# Side-chain replacements in a minibinder against ribosomal protein uL13

The target is large ribosomal subunit protein uL13 from Mycobacterium tuberculosis.

Target sequence: MPTYAPKAGDTTRSWYVIDATDVVLGRLAVAAANLLRGKHKPTFAPNVDGGDFVIVINADKVAISGDKLQHKMVYRHSGYPGGLHKRTIGELMQRHPDRVVEKAILGMLPKNRLSRQIQRKLRVYAGPEHPHSAQQPVPYELKQVAQ

Starting binder sequence: HRELRRQIEEVRERIEDNRITLDVSQRMLRRAREALAAGEDGEDEQEINREFVEFAQAAITMARRLIRRNQRELAALLAQ

The predicted pose of the binder on its target:
């Protein structure tokens, strides 16, 4: 029997959807980056984009920390002395929740040309809806924390 | 006994979550500063990059405080 030798471009890409609701941002970023890179696949190679598409929904509901005290730190005080021109973590999340989650995920990728291609497979939405139903994305579940 | 071990496990998990948050936030800070320094983005995007510096700095401060607090709680539980 001939030996099958997979070629570049033989990679089948899946679509995953992650509900960010009550998921710790750091955990979300690690998981999404791994899916984007294809580290969950036995065919993973660091120089090949064999990863999958990742949709993130409810980015506005992500947990910044799993700690019960995060609410006091996220919503009570700015990180700037004096506080007059700086916003709390919660206020910053409200302005661009999708961009915050996006940047957290992209920060986990290596700094190289391959990662620029990989980042095009990430789609982040602040609310519960996304326009990719035709792709039949598979839910990817992550541990939720009490808030 | 069983309850104490559960409490220890929960605090350890919180510390790990805090450490991951710290690492992610430090990476976000680095990326936002690099984007600002490159100066290749338009004015609207540069304002967003400055907001991400602010966010990441606050998240780093928060994560460090939570780690210290949770490490003290863990030490107290382990001393029982």
């Amino acid at each position: 029997m001939p030996t099958y030798a997979p070629k570049a471009g033989d990679t089948t890409r899946s679509w995953y959807v992650i509900d960010a609701t009550d998921v710790v941002l750091g955990r979300l970023a690690v998981a999404a980056a791994n899916l984007l890179r294809g580290k969950h696949k036995p065919t993973f190679a660091p120089n090949v984009d064999g990863g999958d598409f990742v949709i993130v929904i409810n980015a506005d509901k992500v947990a910044i920390s799993g700690d019960k005290l995060q609410h006091k730190m996220v919503y009570r005080h700015s990180g700037y002395p004096g506080g007059l021109h700086k916003r709390t973590i919660g206020e910053l999340m409200q302005r661009h929740p999708d961009r915050v989650v996006e940047k957290a995920i992209l920060g986990m990728l290596p700094k190289n040309r391959l990662s620029r291609q990989i980042q095009r497979k990430l789609r982040v939405y602040a609310g519960p809806e996304h326009p990719h139903s035709a792709q039949q994305p598979v839910p990817y579940e992550l541990k939720q924390v009490a808030q | 006994h069983r309850e104490l071990r559960r409490q220890i496990e929960e605090v350890r998990e919180r510390i790990e979550d805090n450490r991951i948050t710290l690492d992610v936030s430090q990476r976000m800070l680095r990326r936002a500063r690099e984007a600002l320094a490159a100066g290749e983005d338009g004015e609207d995007e540069q304002e967003i990059n400055r907001e991400f510096v602010e966010f990441a700095q606050a998240a780093i401060t928060m994560a460090r405080r939570l780690i210290r607090r949770n490490q003290r709680e863990l030490a107290a539980l382990l001393a029982q």

All structures and changes in binding described here are computed predictions, not measurements.

## Aspartate 17 to asparagine and isoleucine 48 to leucine

Asp17, in the binder's first helix, forms a salt bridge with target Arg27, while Ile48, in the second, rests against target Arg99. Replacing them with asparagine and leucine, respectively, is predicted to improve binding, and both replacements are kept. Asn17 hydrogen-bonds to target Arg27 and touches target Val24, and Leu48 adds target His96. The added packing may help, but this candidate cannot apportion the credit.

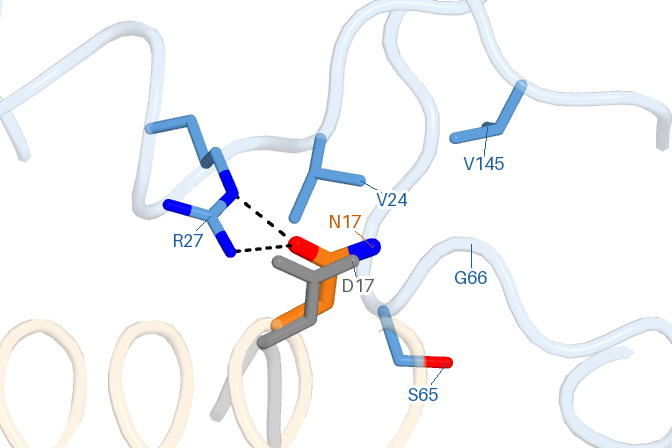
Aspartate 17 (gray) to asparagine (orange), with target Val24, Arg27 and Ser65 in blue. Only one of the repeated predictions is pictured each time, with dashes for its possible hydrogen bonds; some don't hold up in repeat predictions, and the text doesn't count them.

## Phenylalanine 52 to lysine and leucine 66 to histidine

In the second helix, binder Phe52 lies against target Arg99, Val100 and Lys103, and binder Leu66 against target Asp67 and Leu69. When Lys52 and His66 are modeled together, the complex is greatly destabilized, and the candidate is dropped. No reliable pose emerges. One possible cause is repulsion between the new lysine and the basic target residues nearby.

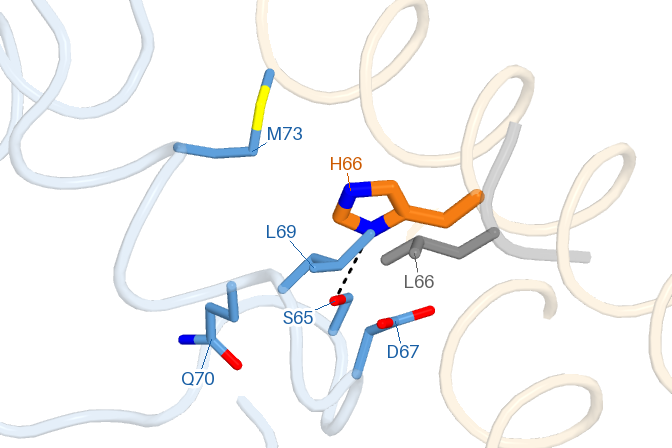
Leucine 66 to histidine, with target Ser65, Asp67 and Leu69.

## Threonine 21 to leucine

Binder Thr21, in the first helix, hydrogen-bonds to the backbone of target Ile64. One would expect the leucine variant to bind about as tightly as the best design so far, so threonine stays. Leu21 contacts target Ile64 and Ser65, and this packing may offset the lost hydrogen bond.

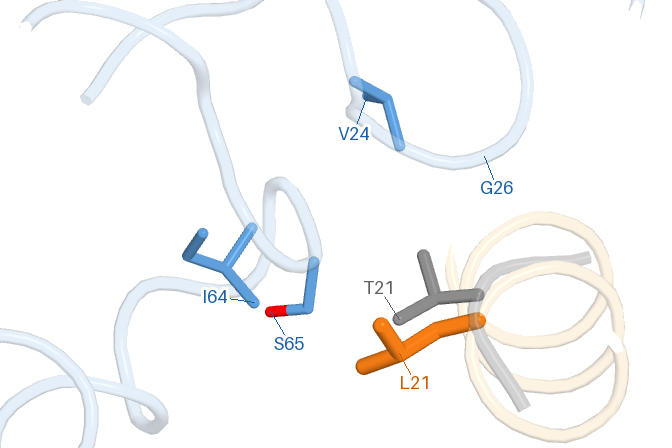
Threonine 21 to leucine, with target Gly26, Ile64 and Ser65.

## Glutamate 45 to tryptophan and glutamate 54 to glutamine

Both second-helix glutamates form salt bridges, Glu45 with target Arg99 and Lys103, and Glu54 with target Arg87. Set against the best design so far, the candidate with Trp45 and Gln54 is indistinguishable in predicted binding and is not retained. Trp45 leans on target Arg99, while Gln54 touches target Lys86 and hydrogen-bonds to the Arg87 backbone. These contacts may compensate for the lost charge pairs.

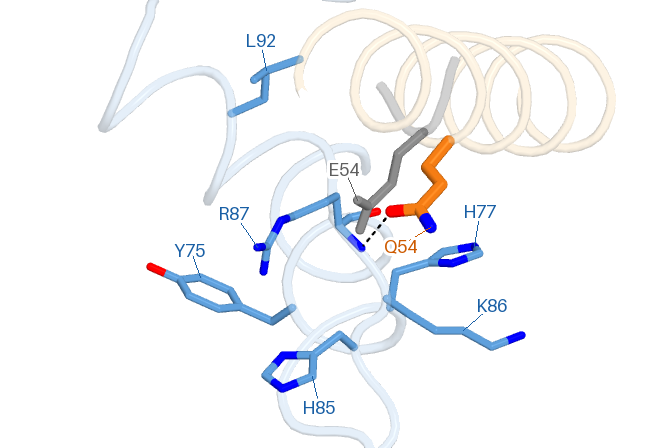
Glutamate 54 to glutamine, with target Lys86, Arg87 and Leu92.

## Phenylalanine 52 to isoleucine

The ring of binder Phe52 spans target Arg99, Val100 and Lys103. Isoleucine here merits a look because it is predicted to improve binding, and it is carried forward. Ile52 keeps only target Val100 and Lys103, and neighboring binder Glu51 regains a hydrogen bond to target His96. A smaller side chain may let the helices settle together more comfortably.

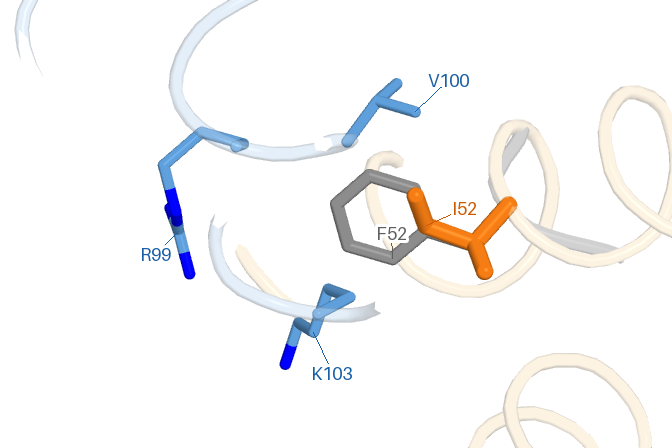
Phenylalanine 52 to isoleucine, with target Arg99, Val100 and Lys103.

## Leucine 66 to histidine

Binder Leu66 now touches target Asp67 and Met73. When histidine is modeled there alone, the complex is essentially unaffected, and leucine stays. His66 hydrogen-bonds to target Ser65 and meets Asp67 and Gln70, but binder Arg14 and Asn18 lose polar bonds to target Asp67, perhaps canceling any gain. This points to Lys52 as the likely cause of the earlier destabilization.

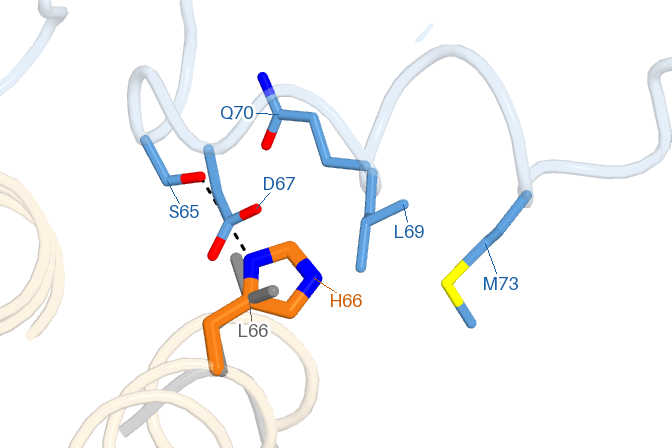
Leucine 66 to histidine, with target Ser65, Asp67, Gln70 and Met73.

## Leucine 48 to isoleucine

Binder Leu48 sits against target His96 and Arg99. With the starting isoleucine restored, one would expect binding about as tight as in the best design so far, which keeps leucine. Ile48 reaches the same residues. The isomers appear interchangeable, suggesting that Asn17 supplies most of the first candidate's gain.

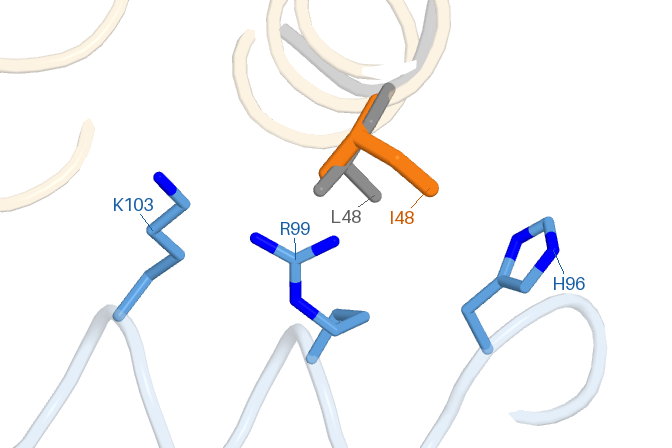
Leucine 48 to isoleucine, with target His96, Arg99 and Lys103.

## Alanine 63 to leucine and leucine 66 to histidine

In the binder's second helix, Ala63 makes no lasting contact, while Leu66 meets target Asp67 and Met73. Compared with the best design so far, the candidate with Leu63 and His66 is slightly superior in predicted binding, and both are adopted. Leu63 reaches target Ser65, to which His66 hydrogen-bonds. Because histidine alone makes little difference, the longer side chain at 63 probably provides the small benefit.

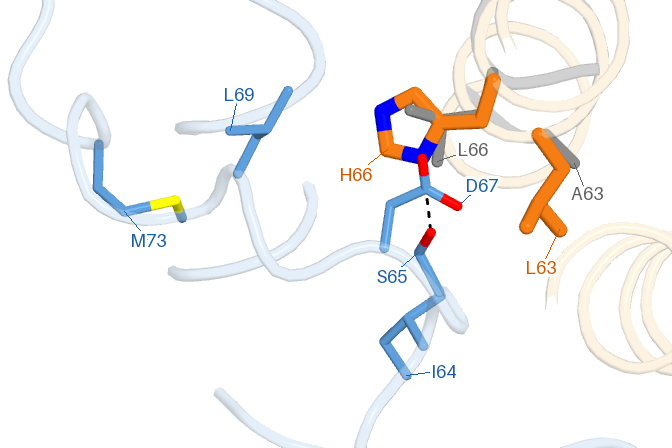
Alanine 63 to leucine and leucine 66 to histidine, with target Ile64, Ser65 and Asp67.

## Asparagine 70 to arginine

Binder Asn70, late in the second helix, hydrogen-bonds to target Asp67. Arginine here is of interest because it leaves predicted binding about where it is, and it is not adopted. Arg70 forms a salt bridge with the same aspartate, but binder Asn18 loses hydrogen bonds to that loop, so the exchange may be even.

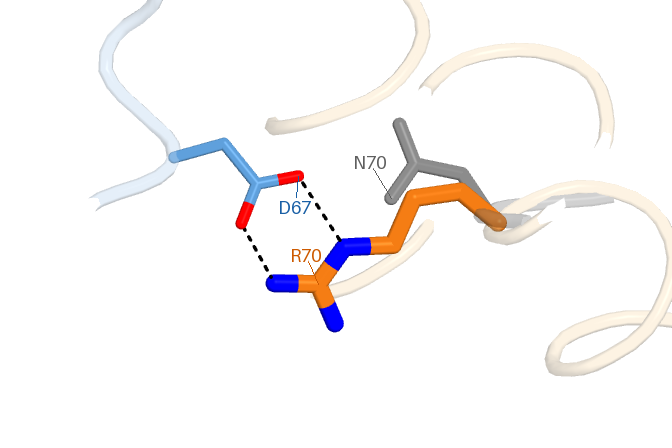
Asparagine 70 to arginine, with target Asp67.

## Glutamate 51 to tyrosine and leucine 63 to serine

In the second helix, binder Glu51 pairs with target Arg95 and hydrogen-bonds to His96, and binder Leu63 touches target Ser65. When Tyr51 and Ser63 are modeled, the complex is slightly destabilized, and neither is kept. Tyr51 lies among target Leu92, Arg95, His96 and Val100 and bonds to the Leu92 backbone, whereas Ser63 has no stable partner. Losing the salt bridge, the leucine contact or both may outweigh the aromatic packing.

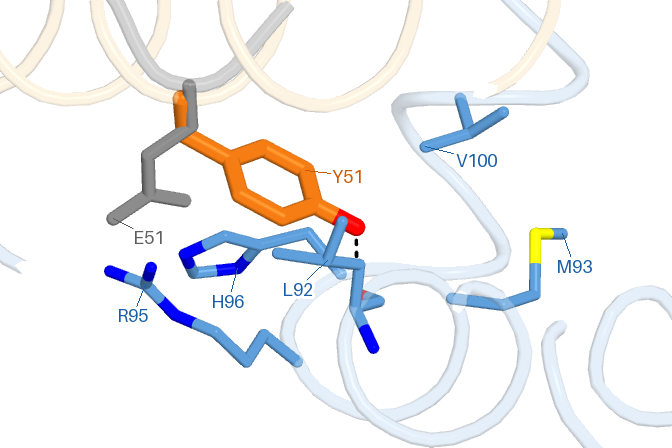
Glutamate 51 to tyrosine, with target Leu92, Arg95, His96 and Val100.

## Leucine 48 to phenylalanine

Binder Leu48 contacts target His96 and Arg99. The phenylalanine variant would be expected to bind about as tightly as the best design so far, and is set aside. The ring also reaches target Val100 and Lys103, but polar contacts lapse elsewhere, possibly offsetting the wider coverage.

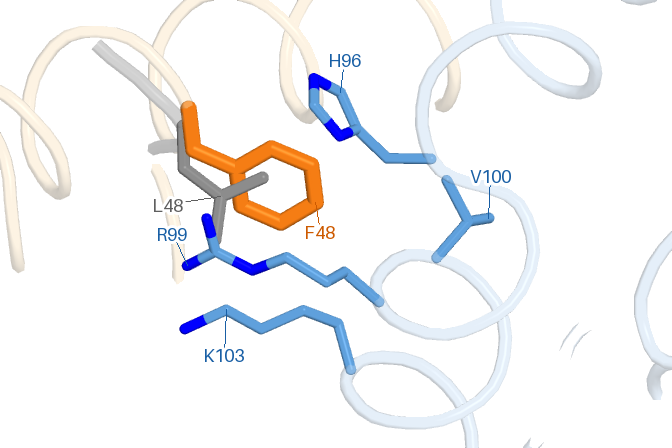
Leucine 48 to phenylalanine, with target His96, Arg99, Val100 and Lys103.

## Histidine 66 to leucine

Binder His66 hydrogen-bonds to target Ser65 and touches Asp67. Set against the best design so far, the leucine variant shows comparable computed binding, and histidine remains. Leu66 retains only target Asp67. The hydrogen bond thus seems dispensable, consistent with Leu63 providing the earlier slight gain.

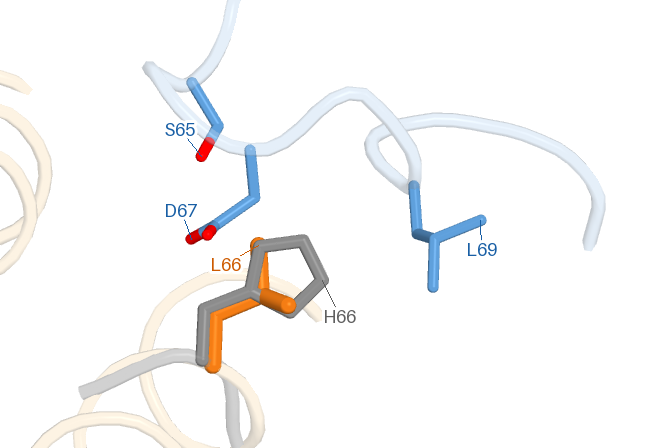
Histidine 66 to leucine, with target Ser65, Asp67 and Leu69.

## Arginine 31 to serine and alanine 59 to isoleucine

Binder Arg31, in the first helix, bonds to the backbone of target Leu109 and lies along Lys111. Binder Ala59, in the second, only grazes target Ile64 and Ile89. Introducing Ser31 and Ile59 is not predicted to move binding appreciably, and neither is retained. Ser31 hydrogen-bonds to target Lys111 and Ile59 meets both target isoleucines, while binder Glu34 loses its salt bridge to that lysine. Gains and losses may balance.

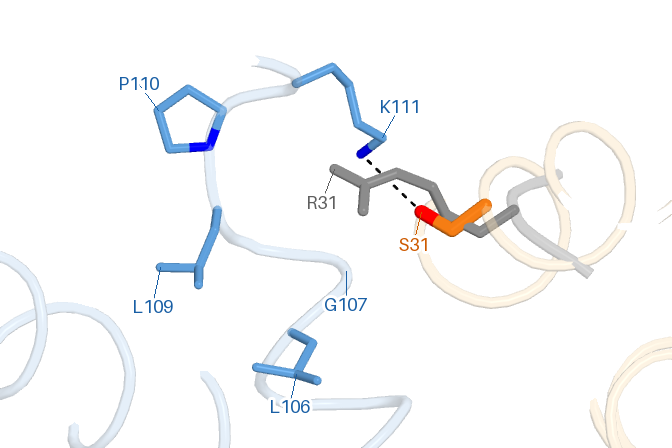
Arginine 31 to serine, with target Leu106, Leu109 and Lys111.

## Asparagine 18 to histidine and valine 24 to phenylalanine

In the first helix, binder Asn18 hydrogen-bonds to target Ser65, Asp67 and the Gly66 backbone. Binder Val24 nestles among target Gly26, Ala29, Ala104 and Met108. When His18 and Phe24 are modeled, the complex is strongly destabilized, and the candidate is dropped. The binder shifts, His18 merely touches target Asp67, Phe24 adds target Leu25, and binder Glu13 and Arg14 lose salt bridges. Crowding by the phenyl ring, the lost hydrogen bonds or both could be responsible.

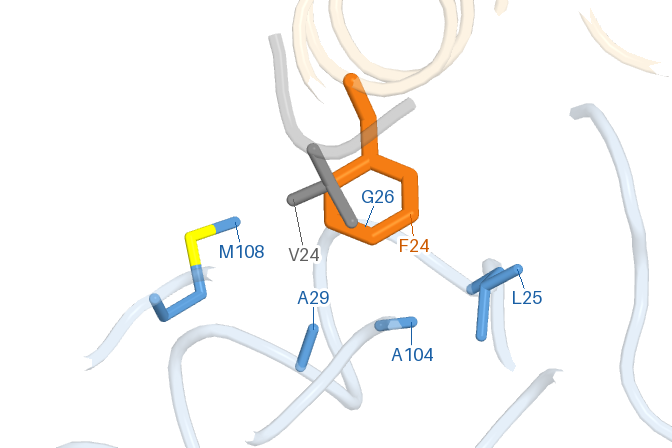
Valine 24 to phenylalanine, with target Leu25, Gly26, Ala29, Ala104 and Met108.

## Isoleucine 52 to glutamine

Binder Ile52 rests on target Val100 and Lys103. One would expect the glutamine variant to bind about as tightly as the best design so far, so isoleucine stays. Gln52 keeps both contacts, suggesting that moderate size without positive charge matters more here than strict hydrophobicity.

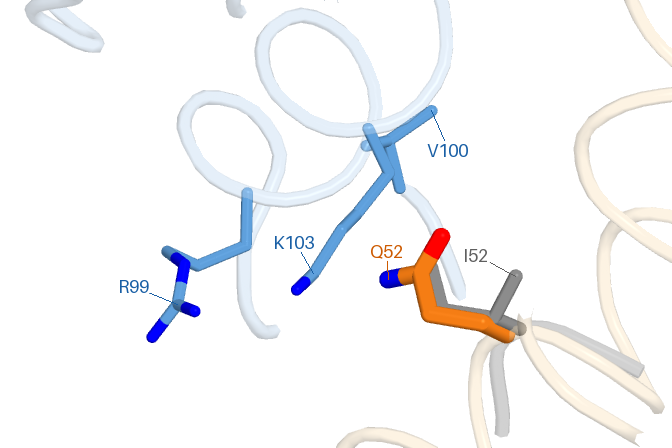
Isoleucine 52 to glutamine, with target Arg99, Val100 and Lys103.

## The resulting design and what the predictions favor

The best design overall carries Asn17, Leu48, Ile52, Leu63 and His66. Its interface is modeled with confidence, and its predicted binding is far better than that of the starting design.

Final binder sequence: HRELRRQIEEVRERIENNRITLDVSQRMLRRAREALAAGEDGEDEQELNREIVEFAQAAITMLRRHIRRNQRELAALLAQ

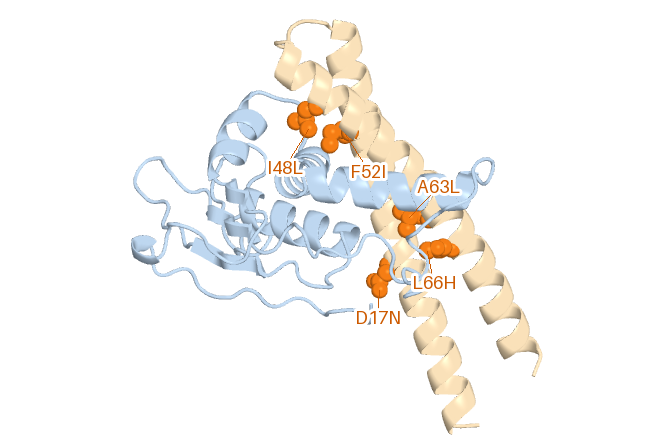
The final complex, with the target pale blue, the binder pale orange and side chains that differ from the start as orange spheres.

The predictions favor a nonpolar center bordered by polar contacts. Binder Phe55, never varied, lies against target Leu25, Ile64, Ile89, Leu92, Met93 and Val100, and binder Ile20, Val24, Met28 and Met62 extend the packing. Around them, binder Arg14, Asn18, Arg69 and Asn70 engage target Asp67, while binder glutamates 13, 34, 45 and 51 pair with basic target residues.

The clearest preference is for a medium-sized, uncharged side chain at binder position 52, either isoleucine or glutamine. Asparagine appears preferable to aspartate at 17, and leucine slightly preferable to alanine at 63. Position 48 accepts several hydrophobic residues, and 21, 66 and 70 tolerate the alternatives tried.

The predictions strongly disfavor Lys52, which is probably repelled by the basic target helix, and the pairing of His18 with Phe24. They mildly disfavor Tyr51 with Ser63. Added contacts alone are a poor guide, since larger side chains often gain them without improving predicted binding.